# Reading a minibinder interface on an Xcc1710-like domain

A charged glutamate, set on a strand beside a largely nonpolar patch, marks this site on the Xcc1710-like domain-containing protein from a Gammaproteobacteria bacterium. An 86-residue minibinder faces the site, mainly with helices 1 and 4. All structures and binding outcomes here are computed predictions, not measurements.

Target sequence: MKETYNSLIESVGSGKIQYQGKWYEESLIIGIDKIIYPWKHPGVADLEVSDFESAFEGNTEVILLGTGRKQVFPDTHLVTKILKRGVGIEVMDSKSACRTFNLLVSEYRRPLAMLMLE

Starting binder: MELTEEQKRRRIEARMLMIANVFAYIVENYGVESLKDMDEEEFKGLTVEEMKEIVEKIRDESDHPDVQQYLDAIEELLDDIEEQLQ

Folding the sequences together gives this model.
């Protein structure tokens, strides 16, 4: 049985992804050793630092925020607070976040993908 | 939890990648003529010193309050990163 550390996102479809043999049709968070499903979040404009607290705990090296079909940048105040927390975040569309997650996992890195599915 | 030295370096790298992500966002959404042809991958290849130069270019070309707020935070972060690399 494969360890979860090496699992890749297997498929990305319209409004869904396949990971570890299972299809997910709602927003979710995928880390090396955890899955949060469903991920209940506000819209991007209403995200707060508290929505990222589990990502700041543990040994996550980078947060990949997938905002759906298009990149939607969070509020300036949120971005500046996250810049100060010691774990970087990259904002991109969700398909790009899935590709980046797979790349970093293949390099034995520790990404956390926070994926809005729309 | 105590981070390994490699994890500390990777977190610094991720913070620099975040800065590159923000630079690309600023150029695309607020317009910065001297940087209009740069893409995010080019920003990701910059050193701390080069990123400080980008901050100054953006300050010279934009008066938008949101941009200045981003740049203030980026400068503070670049200073922190530079200190950690000593």
């Amino acid at each position: 049985m494969k360890e979860t550390y090496n699992s890749l996102i297997e498929s990305v479809g319209s409004g869904k992804i396949q990971y570890q043999g299972k299809w997910y049709e709602e927003s979710l968070i995928i880390g090396i050793d955890k899955i949060i499903y469903p991920w209940k979040h506000p819209g991007v404009a209403d995200l707060e630092v508290s929505d990222f607290e589990s990502a700041f705990e543990g040994n996550t090296e980078v947060i990949l925020l997938g905002t759906g079909r298009k990149q939607v940048f969070p509020d300036t105040h949120l971005v500046t607070k996250i810049l100060k927390r010691g774990v970087g975040i990259e904002v991109m569309d969700s398909k790009s976040a899935c590709r980046t997650f797979n790349l970093l996992v293949s390099e034995y890195r520790r990404p956390l993908a926070m994926l809005m599915l729309e | 939890m105590e981070l390994t030295e490699e994890q500390k370096r990777r977190r610094i790298e991720a913070r620099m990648l975040m800065i590159a992500n923000v630079f690309a966002y600023i150029v695309e959404n607020y317009g910065v003529e001297s940087l209009k042809d740069m893409d995010e991958e080019e920003f990701k290849g910059l050193t701390v010193e080069e990123m400080k130069e980008i901050v100054e270019k953006i300050r010279d070309e934009s008066d938008h309050p949101d941009v200045q707020q981003y740049l203030d935070a980026i400068e503070e972060l670049l200073d922190d990163i530079e200190e950690q690399l000593q």

Each variant makes one substitution in the incumbent, the best binder so far, which is kept until a variant outranks it.

## The binder's edge and the middle of helix 1

Does the D66G variant retain less affinity than the starting design? Yes, it is predicted to retain less. Both aspartate and glycine only graze target T76, while binder N21 loses contact with target E90. Glycine's flexibility may destabilize helix 4.

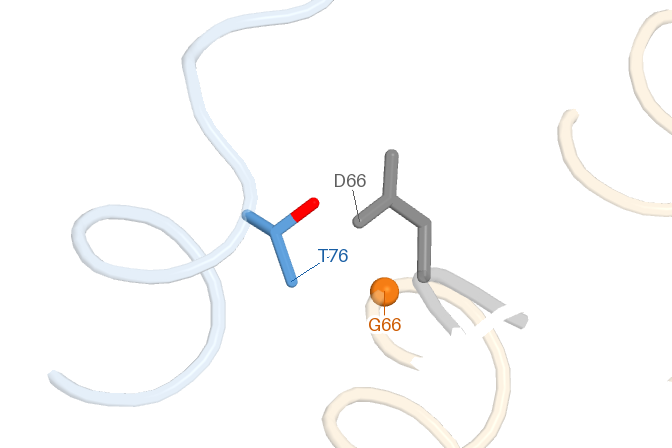
D66G near target T76, with the old side chain gray, the new one orange and target residues blue. Each close-up shows one of several predicted models, with close polar atoms joined by dashes; the description keeps to bonds found in a majority of the models.

Could A14M weaken the interaction? Yes, it likely weakens it greatly. Binder A14 rests against target V62, and with methionine the binder cannot be placed reliably. The space probably suits only a small side chain.

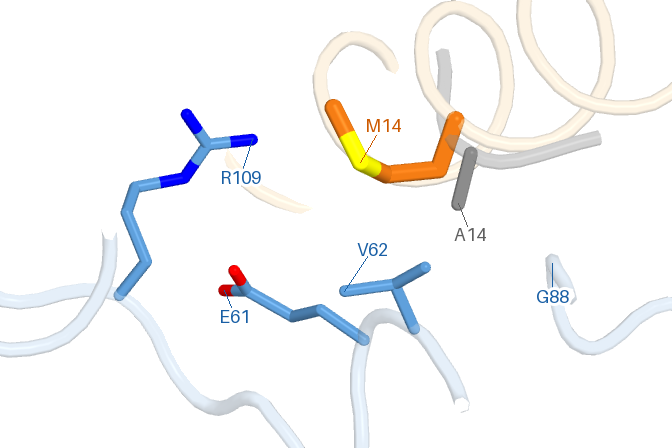
A14M with target E61, V62, G88 and R109.

Would M18H help or hurt? It is predicted to hurt badly. Binder M18 nestles among target I82, L83, G88 and I89, whereas the histidine variant finds no convincing arrangement. A polar ring seems ill suited to this greasy patch.

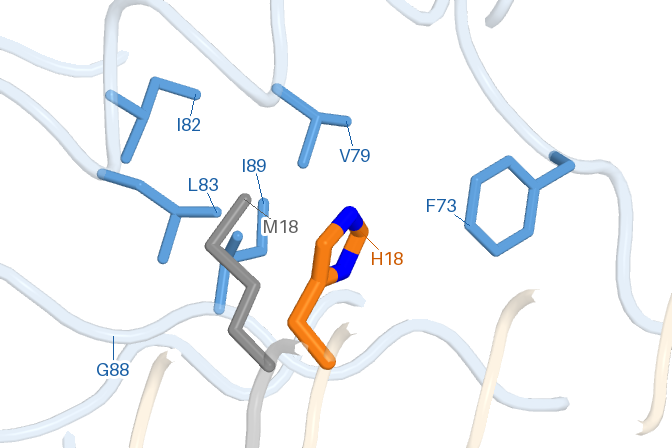
M18H among target I82, L83, G88 and I89.

Does M18Y retain less affinity than the incumbent? No, its predicted affinity is about the same, and methionine stays. Tyrosine keeps target L83 but trades the other partners for target F73 and V79. The binder shifts, gaining contacts through its R11, Y25 and A73 and losing some through R10, so gains and losses may cancel.

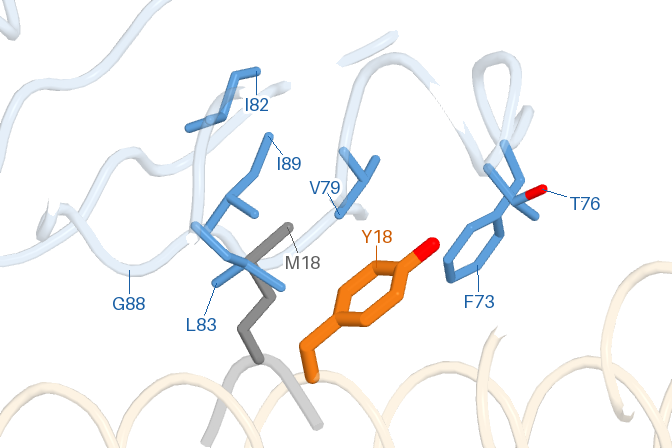
M18Y among target F73, V79, L83 and I89.

## The target's loops and strands

Could R11D weaken the interaction? Yes, a steep loss is predicted. Binder R11, on helix 1, hydrogen-bonds to the backbone of target loop residues G58 and T60. Aspartate cannot donate such bonds, which may be why no dependable complex emerges.

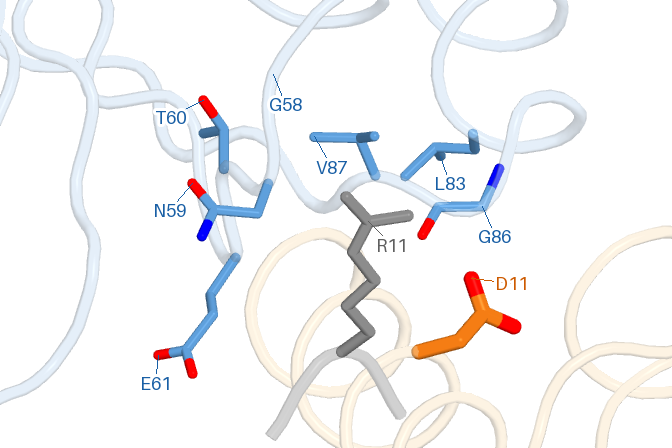
R11D beside target G58, N59, T60 and E61.

Would N21V help or hurt? It should hurt severely. Binder N21 touches target F73 and E90, the strand glutamate, and hydrogen-bonds to the backbone of target V91. With valine the placement becomes uncertain, plausibly because that bond is impossible.

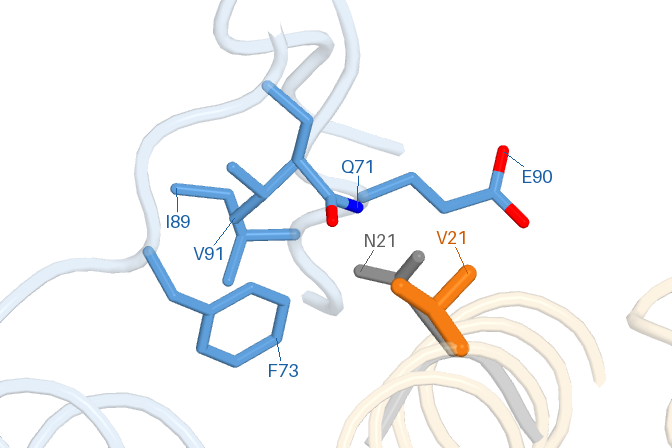
N21V laid onto the incumbent's pose, with target F73, E90 and V91.

Does A14Q retain less affinity than the incumbent? Yes, its computed affinity is lower. Where alanine sits against target V62, glutamine merely brushes target E61, V62 and G88, and binder R10 loses contacts. As with methionine, crowding is a likely cause.

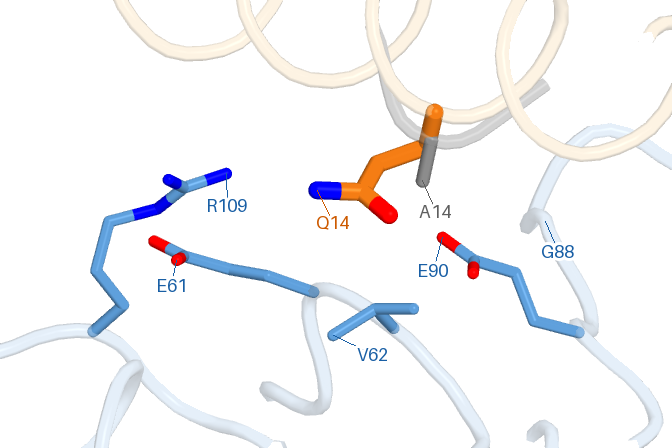
A14Q with target E61, V62 and G88.

Could E40F weaken the interaction? Yes, it likely does. The substitution removes a helix 2 negative charge near target E90, but phenylalanine finds no lasting partner. Binder R10, R15 and M18 lose contacts while R11 gains a hydrogen bond. These indirect changes may outweigh any relief from repulsion.

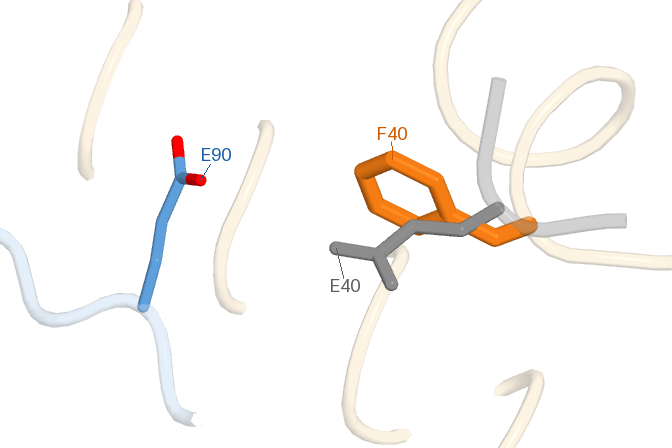
E40F with target E90.

## The nonpolar patch

Would M18K help or hurt? It is expected to hurt greatly. Methionine's fit around target L83 and I89 gives way to a complex too uncertain to interpret. Taken with histidine and tyrosine, this suggests that the patch accepts mostly nonpolar bulk but resists charge or strong polarity.

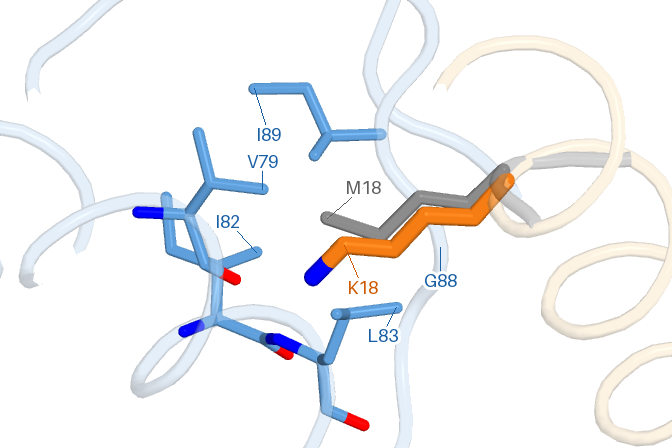
M18K laid onto the incumbent's pose, with target V79, I82, L83 and I89.

Does L77K retain less affinity than the incumbent? Yes, far less is predicted. Binder L77, on helix 4, leans on target L83, and the lysine variant has no reliable placement. Burying a charge against that leucine is probably costly.

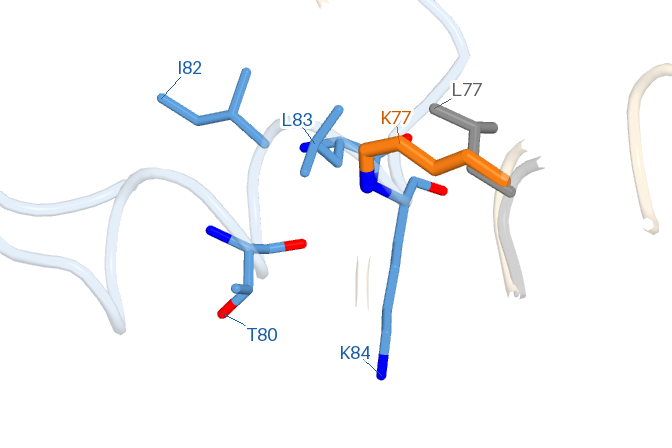
L77K laid onto the incumbent's pose, with target T80, L83 and K84.

## The charged rim along helix 1

Could R10L weaken the interaction? Yes, it likely weakens it sharply. Binder R10 forms a salt bridge with target E61 and a hydrogen bond to the backbone of target Y108, despite lying against positive target R109. Leucine can form neither, which may explain why the modelled complex is unresolved.

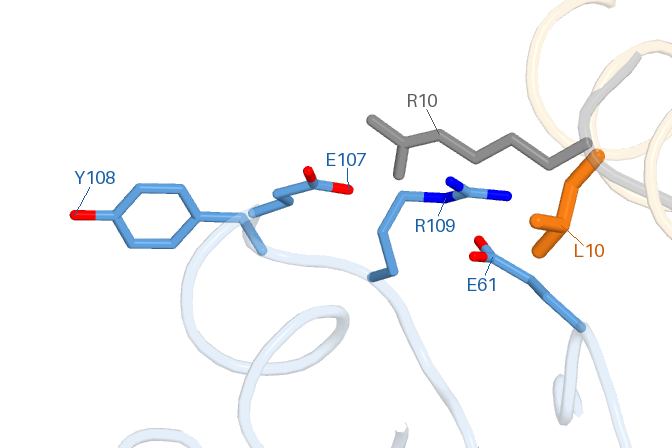
R10L laid onto the incumbent's pose, with target E61, Y108 and R109.

Would L17R help or hurt? It is predicted to help greatly, and this variant becomes the incumbent. Leucine simply lies against target E90, while arginine keeps that contact and adds a salt bridge. Giving the glutamate an opposite charge probably accounts for the gain.

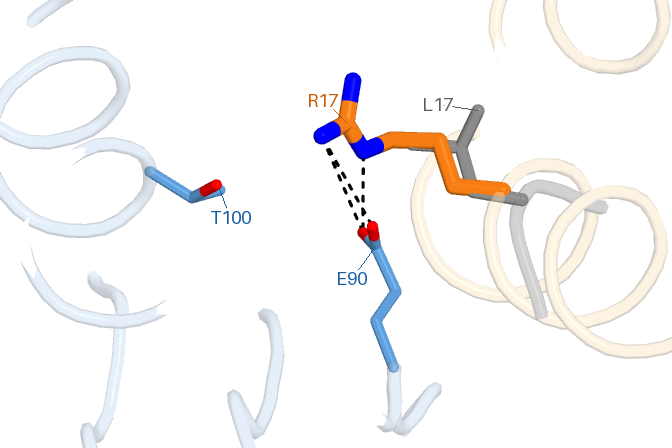
L17R with target E90 and T100.

Does R11M retain less affinity than the incumbent, which now carries L17R? Yes, it is expected to retain less. Arginine here hydrogen-bonds to the backbone of target T60, whereas methionine only skims target G86. Together with R11D, this suggests that the loop needs a hydrogen-bond donor.

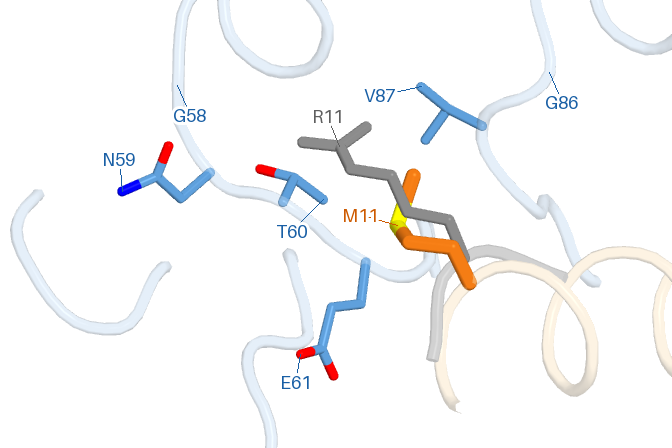
R11M with target G58, T60 and G86.

## The face of the target helix

Could L77V weaken the interaction? Unlikely; it should strengthen it greatly, and it joins L17R in the incumbent. Valine keeps leucine's contact with target L83 and also meets target K84, while binder D66 gains a hydrogen bond to target H77. A smaller side chain that stays nonpolar, unlike lysine, may let helix 4 settle closer.

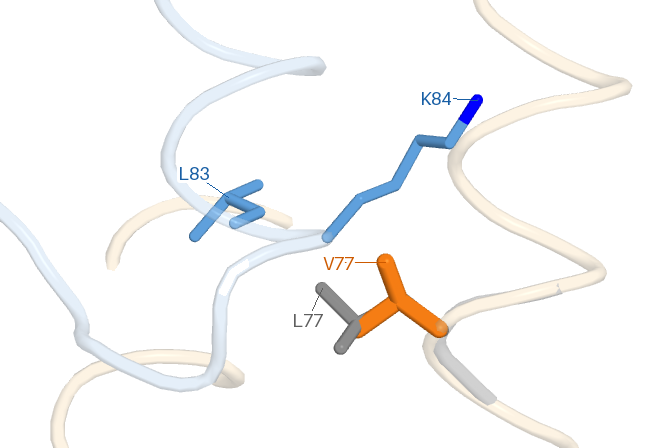
L77V with target L83 and K84, the old binder laid onto the new pose.

Would A73D help or hurt? It is predicted to help, and it is carried forward too. Like alanine, aspartate touches target T80 and K84, but it adds a hydrogen bond to the threonine and a salt bridge to the lysine. Binder E76 also comes to rest against that lysine. The polar pairing likely supplies the benefit.

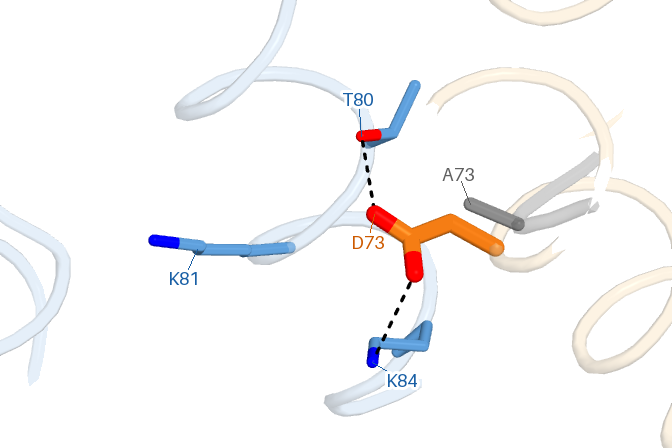
A73D with target T80, K81 and K84.

Does D73V retain less affinity than the incumbent? Yes, its predicted affinity is much lower. Valine still touches target T80 and K84 but loses the hydrogen bond and salt bridge. Binder E76 no longer rests on target K84, though binder Y70 reaches target T80. Nonpolar bulk apparently cannot replace aspartate's polar bonds.

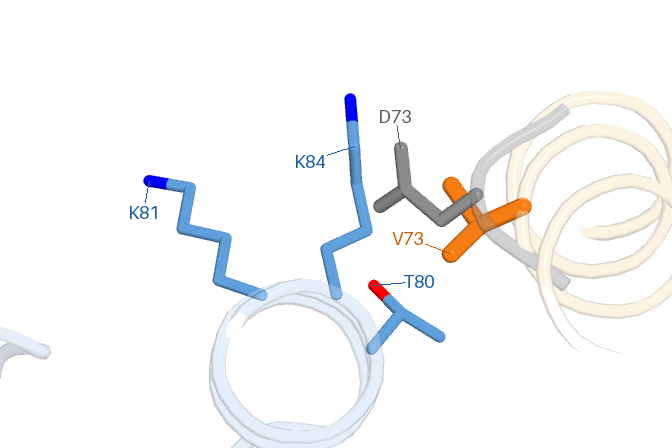
D73V with target T80, K81 and K84.

Could V22A weaken the interaction? Yes, a large loss is expected, and valine stays. In the incumbent, V22 on binder helix 1 presses against target T76. Alanine holds no lasting contact, and binder D66 loses its hold on target H77. Valine may therefore help seat both binder helices.

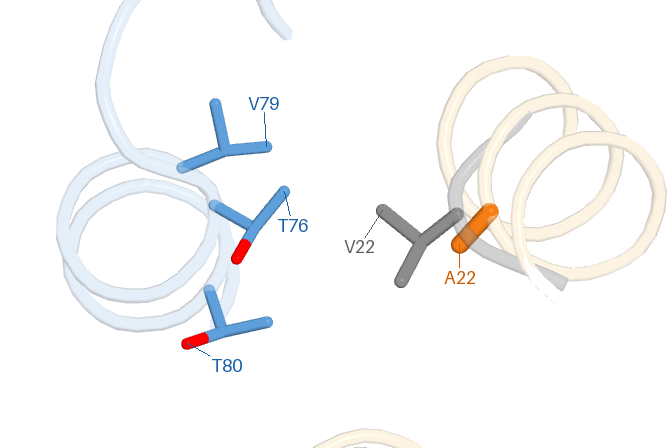
V22A with target T76, V79 and T80.

## The whole interface

The best design carries L17R, A73D and L77V. It is predicted to bind far better than the start, and its interface is modelled with confidence.

Final binder: MELTEEQKRRRIEARMRMIANVFAYIVENYGVESLKDMDEEEFKGLTVEEMKEIVEKIRDESDHPDVQQYLDDIEEVLDDIEEQLQ

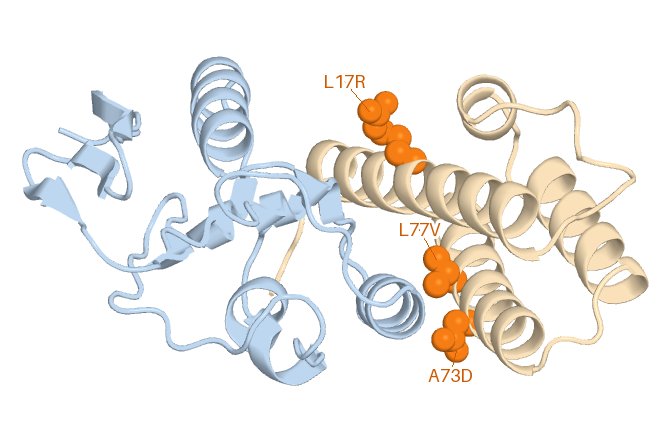
The final complex, with the target pale blue, the binder pale orange and the side chains changed by L17R, A73D and L77V as orange spheres.

The predictions favor a binder that answers the target's charges: arginine at binder position 17 for target E90, arginine at 10 for target E61, and aspartate at 73 for target K84 and neighboring T80. They also favor hydrogen-bond donors facing the target backbone, with arginine at binder position 11 and, judging from the starting design, asparagine at 21.

The binder's nonpolar positions each have a preferred size: alanine at 14, methionine or the largely hydrophobic tyrosine at 18, and valine at 22 and 77. The predictions argue against bulk at 14, histidine or lysine at 18, shortening at 22, phenylalanine at 40, glycine at 66 and lysine at 77. They likewise discourage reversing the charge at 11 or putting nonpolar side chains in place of the polar anchors at 10, 11, 21 and 73.